# Designing a minibinder for a FAS1-like dehydratase domain

The target was a bacterial FAS1-like dehydratase domain-containing protein.

Target sequence: MSNEEHDEVRASLEDTIGKPLGPSGPAVAPDDVNVPMIRHWVDALDDQNPIYLDEEAGAASRHGGIVAPPAMLQAWTMPRPMIEGIAERGGSPVEIDEDSPLKTLDRAGYVGTLATNSELEFDRYLRPGDRLESETLMESISNRKRTGLGLGYFVTWVTTYRVDGEIVGTQLFRIFKFDPSTIGGAPS

The site combined a strand spanning A115 to F122 with nearby helix and loop residues, including L45, D47, N49, Y52, R62 and Y125. The binder was a 65-residue miniprotein.

Starting binder: GDRMKIDYFRLFDQFRREFEKKNGRVSPERLSREFLKVLRELDRRMEELPDPDEDGFIQIPKDLL

Backbone model:
């Protein structure tokens, strides 16, 4: 028996591949990369690397100036939170896209979520004054797979980050969306 | 060229495996706290662009494990 022949859920998602993930399309950072936000970040993590705040240390580094920590890459384009109505959105600070492929998988019973990959690649660190733009596209959705977590789908998307139209980095993110009721070998 | 590839899940997996070999299973809080210390030091070493793993991703040097 081939699960591919009877996988109507996967078939229903084919048209989402290569298209934007989420309702908004490309995002523009609400602020330039800036030292106050970098300070907040490094203070929260107790990160004392001097290249993030000390002008002299930054200038002496391979970057030639102060730079933002690479881990902040996705933080700059995160949408501002919507507190109004948050209880109705299950605690989500952002609008829920009811048409998203992730929501479709939830409705089909694949409510478990495990992050499996977050691959960040970039040519340079961001600098104060960079205005970051991002666009996230669906890269792939696997056929239904059985794993130790049960039946599910690997879902992969790629976010491309740009400054002034030039790519400065990408992030590939993969999750496994699974049906917890199928843990332990339940038949498909 | 000089692209930097980082996967924080790979880094955590590398750290956790080596840390648990030495210390046995520990609380998630302790594991996270010790991982953060290693991440801070790794971040300072990225001025030298550490040798990558076989897939080209940044890895934790053995002397930090």
């Amino acid at each position: 028996m081939s699960n591919e022949e009877h996988d109507e859920v996967r078939a229903s998602l084919e048209d989402t591949i290569g298209k934007p993930l989420g309702p908004s399309g490309p995002a523009v950072a609400p602020d330039d990369v800036n030292v106050p936000m970098i300070r907040h970040w490094v203070d929260a993590l107790d990160d004392q690397n001097p290249i993030y705040l000390d002008e002299e240390a930054g200038a002496a580094s391979r970057h030639g100036g102060i730079v933002a920590p690479p881990a902040m890459l996705q933080a700059w384009t995160m949408p501002r939170p919507m507190i109004e109505g948050i209880a109705e959105r299950g605690g989500s600070p952002v609008e829920i896209d009811e048409d998203s492929p992730l929501k479709t998988l939830d409705r089909a019973g694949y409510v478990g979520t495990l992050a499996t990959n977050s691959e960040l690649e970039f040519d340079r660190y961001l600098r104060p004054g960079d205005r970051l733009e991002s666009e996230t596209l669906m890269e792939s959705i696997s056929n239904r797979k059985r794993t130790g977590l049960g039946l599910g789908y690997f879902v992969t998307w790629v976010t491309t980050y740009r400054v002034d139209g030039e790519i400065v980095g990408t992030q590939l993110f993969r999750i496994f969306k699974f049906d917890p009721s199928t843990i332990g070998g339940a038949p498909s | 060229g000089d692209r930097m590839k980082i996967d924080y899940f790979r880094l955590f997996d590398q750290f956790r495996r080596e840390f648990e070999k030495k210390n046995g299973r520990v609380s998630p809080e302790r594991l996270s706290r010790e991982f953060l210390k290693v991440l801070r030091e790794l971040d300072r070493r990225m001025e030298e662009l550490p040798d990558p793993d076989e897939d080209g991703f940044i890895q934790i040097p053995k002397d930090l494990l």

All structures here were predictions, and every binding outcome was inferred from them without measurement. Each variant was made from, and compared with, the best design so far, called the incumbent.

## The binder's first strand and helix

K5Y was predicted to be damaging. Binder K5, in the first strand, had rested against target E121, and with tyrosine the binder could not be placed reliably. Losing a positive charge beside a glutamate may have been responsible.

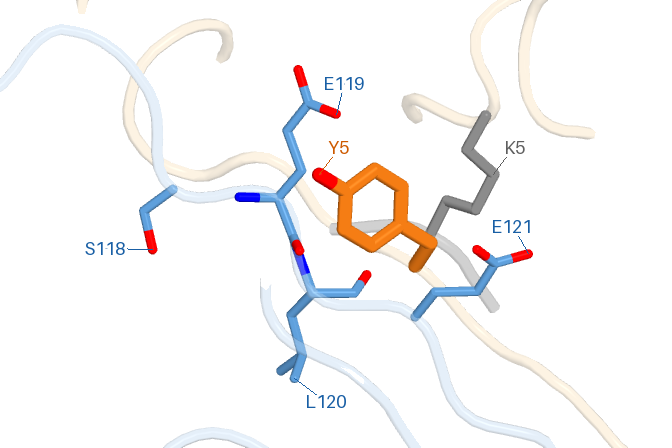
K5Y overlaid on the earlier pose near target S118 to E121, with the old side chain gray, the new one orange and target residues blue. Throughout, dashed lines are the polar contacts of just the one model drawn; the discussion ignores those that don't recur across predictions.

F9I/K22R/E47D was predicted to be advantageous and became the incumbent. In the first helix, binder I9 kept phenylalanine's contacts with target A115, N117 and S118 and added T116, while neighbouring binder D7 gained hydrogen bonds to N117 and the S118 backbone. In the second helix, binder D47 formed a salt bridge with target R62, which glutamate had only grazed. Position 22 stayed off the interface. This variant alone could not apportion the credit.

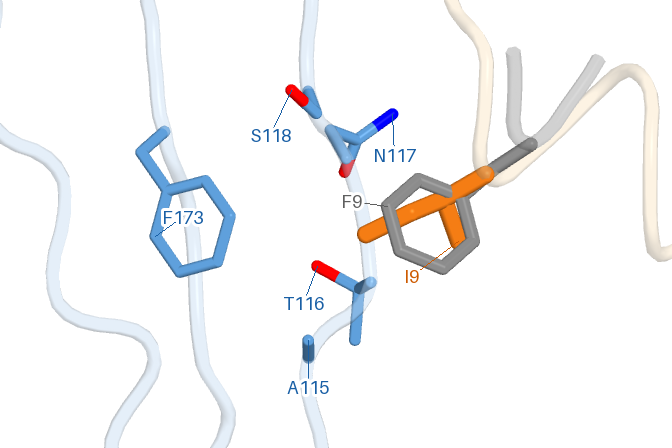
F9I beside target A115 to S118 and F173.

M4Y/D51P was also advantageous in the predictions and was carried forward. Binder Y4 retained the backbone hydrogen bond to target F122 and added packing against it, plausibly helped by its broad ring. Binder D2 gained a salt bridge to target R62. Loop position 51 made no lasting contact, though proline might have stiffened the loop.

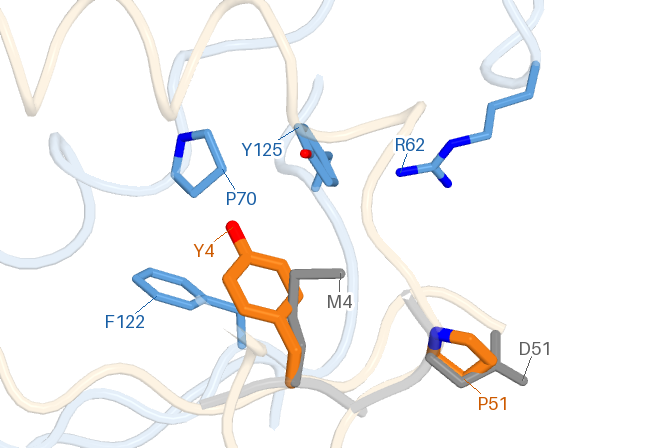
M4Y/D51P with target R62, P70, F122 and Y125.

## The second helix

The predictions marked L36I/R40E as damaging. Binder I36 sat more firmly on target L45, but E40 lost arginine's hydrogen bond to the L45 backbone. Although it found another at target Q48, it brought negative charge close to target D47, a likely cost.

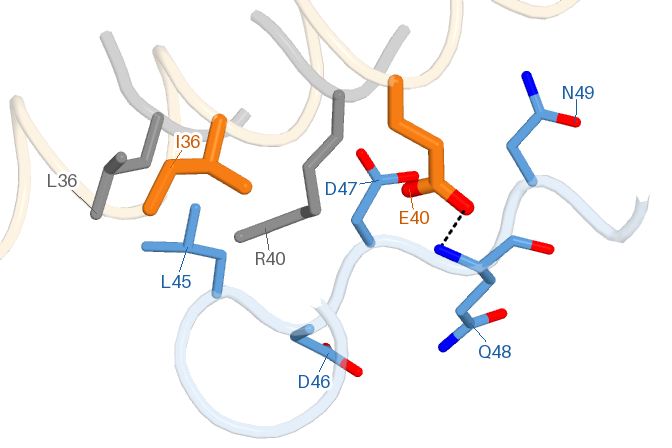
L36I/R40E near target L45 to N49.

M46I was predicted to be advantageous and joined the incumbent. Methionine had brushed target Y125, and isoleucine brushed both Y125 and R62. Such faint contacts did not explain the gain.

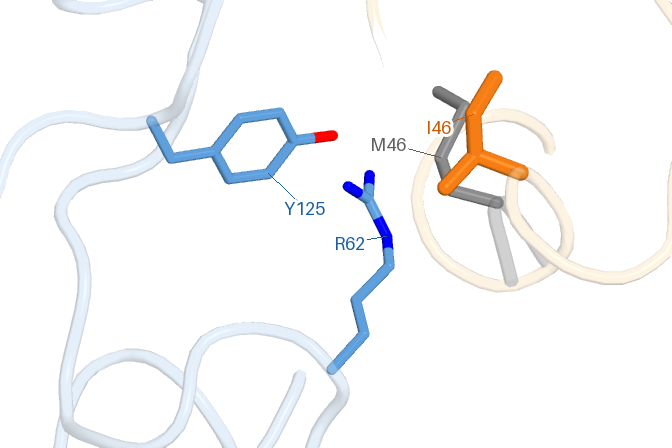
M46I beside target R62 and Y125.

## The paired strand and the helix contacts

Y4I/I6V was predicted to be severely damaging. In the incumbent, binder Y4 lay against target F122 and Y125 and hydrogen-bonded to Y125, while the backbones of Y4 and I6 paired with target F122 and L120. The variant had no dependable placement. Both replacements suit strands, so lost side-chain bulk or the missing hydroxyl seemed likelier causes.

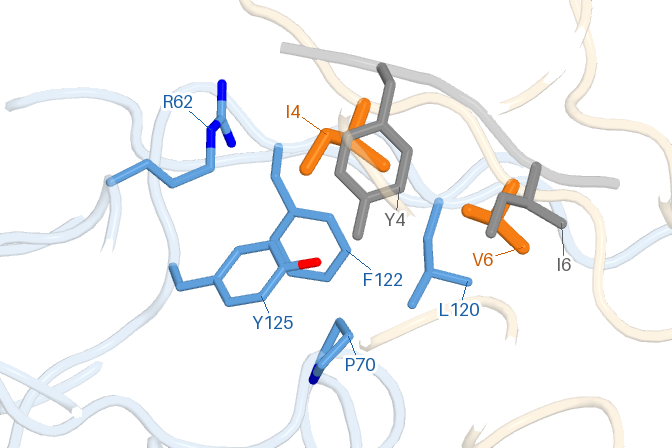
Y4I/I6V with target R62, P70, L120, F122 and Y125.

For D47K, the prediction was heavy damage. Binder D47 had formed a salt bridge with target R62, and with lysine no trustworthy binding arrangement emerged. Turning attraction into repulsion was the probable reason.

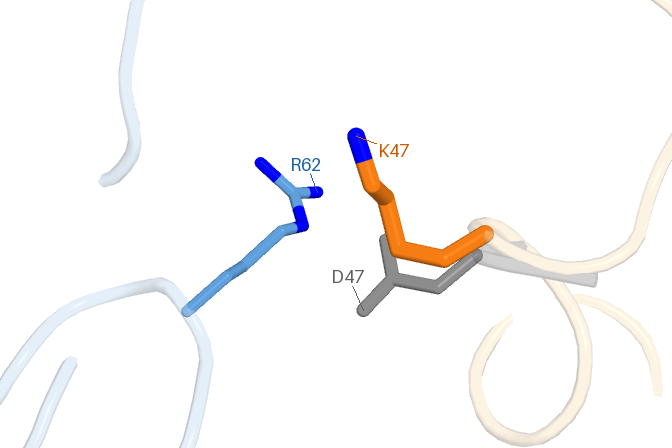
D47K overlaid on the earlier pose beside target R62.

D43E/I46V/F57Y was predicted to be very damaging. The binder adopted a different pose. Its position 43 lost hydrogen bonds to target N49 and Y52 and only skimmed A71, V46 met target P70, and loop residue Y57 left target E119 for a faint contact with N117. No single edit could be blamed.

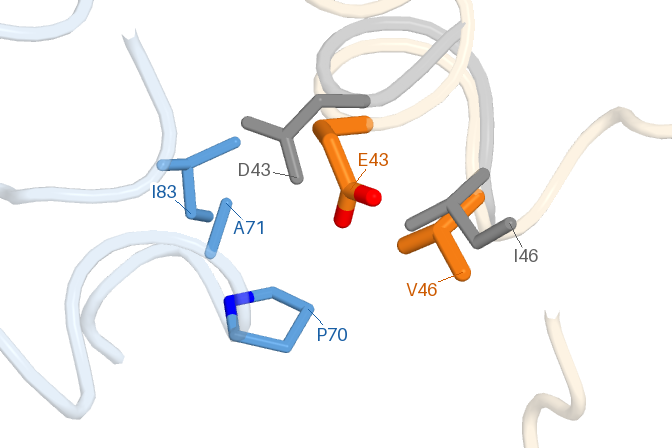
D43E/I46V near target P70, A71 and I83, with the old binder overlaid on the new pose.

## Packing along the target strand

Y8F/R40Y/R44M came out as strongly damaging in the predictions. Binder F8 kept its backbone bond to target S118 and its contact with L120, but lost F122. Binder Y40 gave up the L45 backbone bond and moved against target N49 and P50, while position 44 remained uninvolved. Binder D43 lost its bond to N49 and engaged target R62 and Y125, which apparently did not compensate.

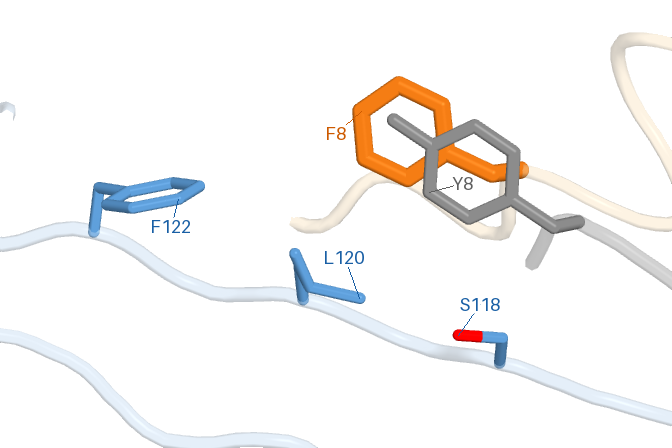
Y8F beside target S118, L120 and F122.

I9F, restoring the starting residue, was predicted to be highly damaging. Phenylalanine touched the same target residues as isoleucine, A115 to S118 and F173, but binder D7 lost its packing on N117 and its bond to the S118 backbone. The larger ring probably disturbed its neighbour's fit, suggesting that F9I had contributed to the earlier gain.

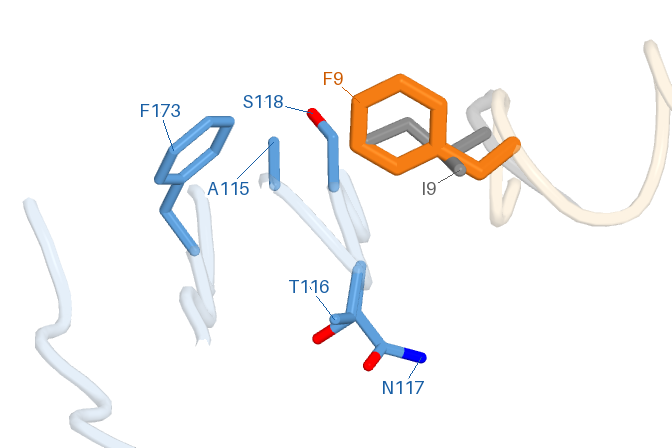
I9F against target A115 to S118 and F173.

Large damage was also predicted for Y4H. Histidine preserved the backbone bond and packing at target F122 but lost both the packing and the hydrogen bond at Y125. Its shorter ring presumably could not span the two target aromatics.

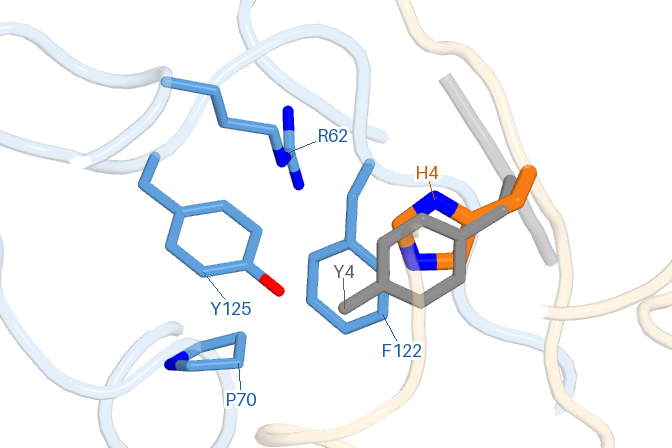
Y4H with target R62, P70, F122 and Y125.

## Polar contacts and their neighbours

R40I/D43L was predicted to be severely damaging. Neither hydrophobic side chain could supply the hydrogen bonds that binder R40 and D43 had made to target L45, N49 and Y52. The binder settled elsewhere, with I40 against target A87 and G90, suggesting that those bonds helped to orient the helix.

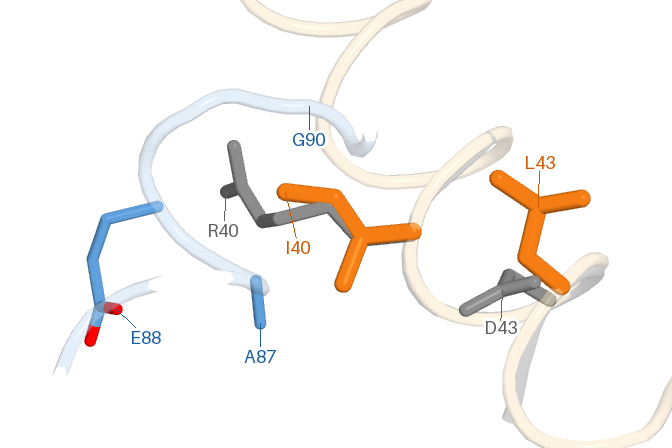
R40I/D43L near target A87, E88 and G90, with the old binder overlaid on the new pose.

D7K was very damaging by prediction. Binder D7 had sat near target E119, so a positive charge might have seemed attractive, yet the variant's position on the target became uncertain. Aspartate's hydrogen bonds to target N117 and the S118 backbone probably outweighed the repulsion.

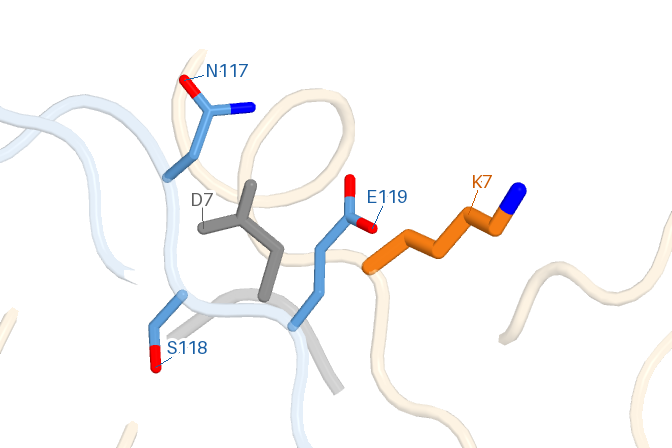
D7K beside target N117, S118 and E119.

Y8M/D43F/D47K was predicted to be greatly damaging. Binder M8 kept its backbone bond to target S118 but lost F122. Binder F43 traded the bonds to target N49 and Y52 for packing on P70 and F122, and K47 put positive charge beside target R62. Binder Y4 also let go of target Y125, so several losses could have contributed.

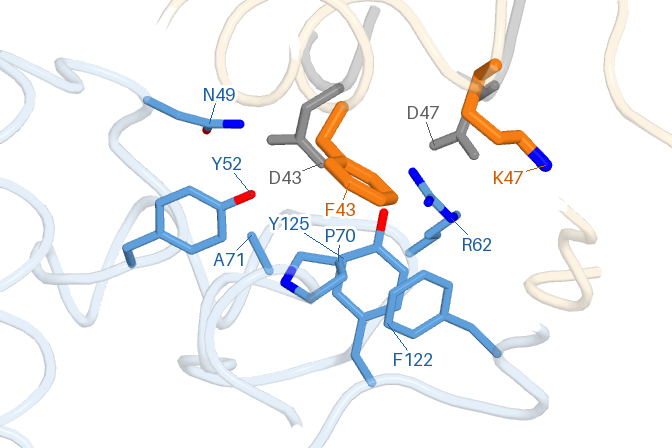
Y8M/D43F/D47K, showing positions 43 and 47 with target N49, Y52, R62, P70, A71, F122 and Y125.

The predictions rated Y4F/R10P/D43R as severely damaging, with no credible docking geometry. Binder F4 lacked the hydroxyl for bonding to target Y125. Proline could have distorted the first helix, where R10 had lightly touched target T116 and N117. Arginine replaced the short acid that had bonded to target N49 and Y52. These effects could not be separated.

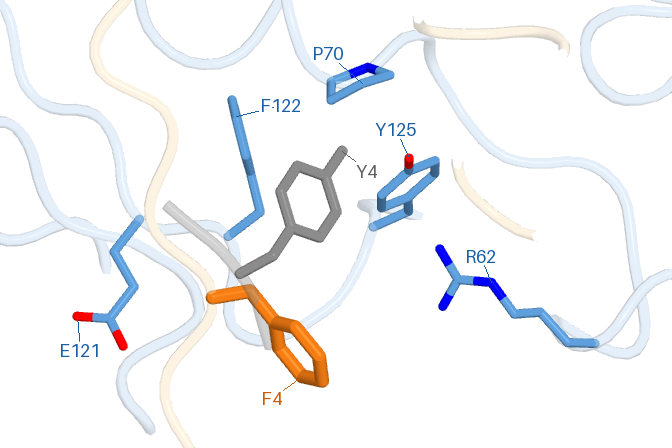
Y4F overlaid on the earlier pose with target R62, P70, E121, F122 and Y125.

I9F/L36V/R40F was predicted to be highly damaging. Binder F9 lost target F173, and binder D7 again lost contacts with N117. Binder V36 no longer reached target L45, while F40 lay against target L45, D46 and D47 without arginine's hydrogen bond. Since I9F had been very damaging alone, the cost of the other edits remained unclear.

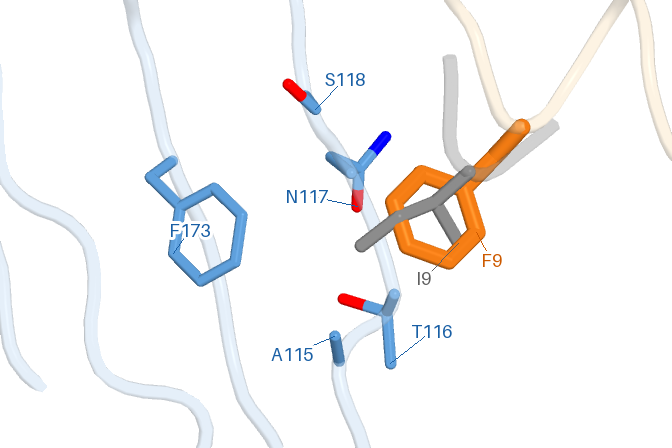
I9F against target A115 to S118 and F173.

## What the target favored

The best design carried M4Y/F9I/K22R/M46I/E47D/D51P. It was predicted to be far better than the start, with a confidently modelled interface.

Final binder: GDRYKIDYIRLFDQFRREFEKRNGRVSPERLSREFLKVLRELDRRIDELPPPDEDGFIQIPKDLL

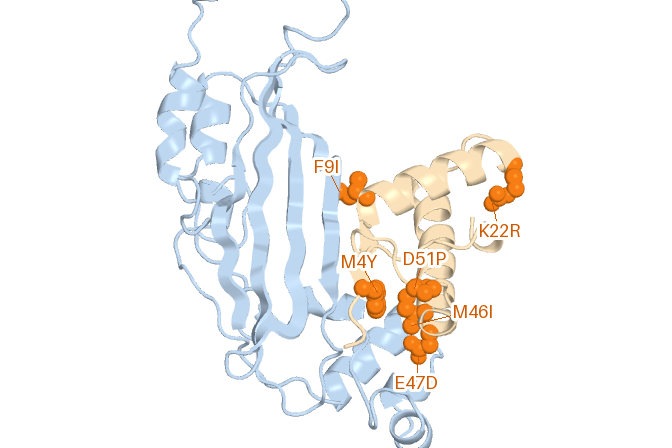
The final complex, with the target pale blue, the binder pale orange and side chains changed from the start as orange spheres.

The predictions favored backbone pairing of binder positions 4, 6 and 8 with target F122, L120 and S118. Along that strand, they preferred tyrosine at binder position 4 to reach target Y125, lysine at 5 beside target E121, aspartate at 7 for hydrogen bonding, and isoleucine over phenylalanine at 9. In the second helix, they favored isoleucine at 46 and a short acid at 47 facing target R62. Support for keeping binder Y8, R40 and D43 was less direct, because they were only changed alongside other residues.

The edits to avoid, on these predictions, were positive charge at binder positions 7 or 47, a ring at 5 or 9, histidine at 4, and probably hydrophobic replacements for the hydrogen-bonding side chains at 40 and 43.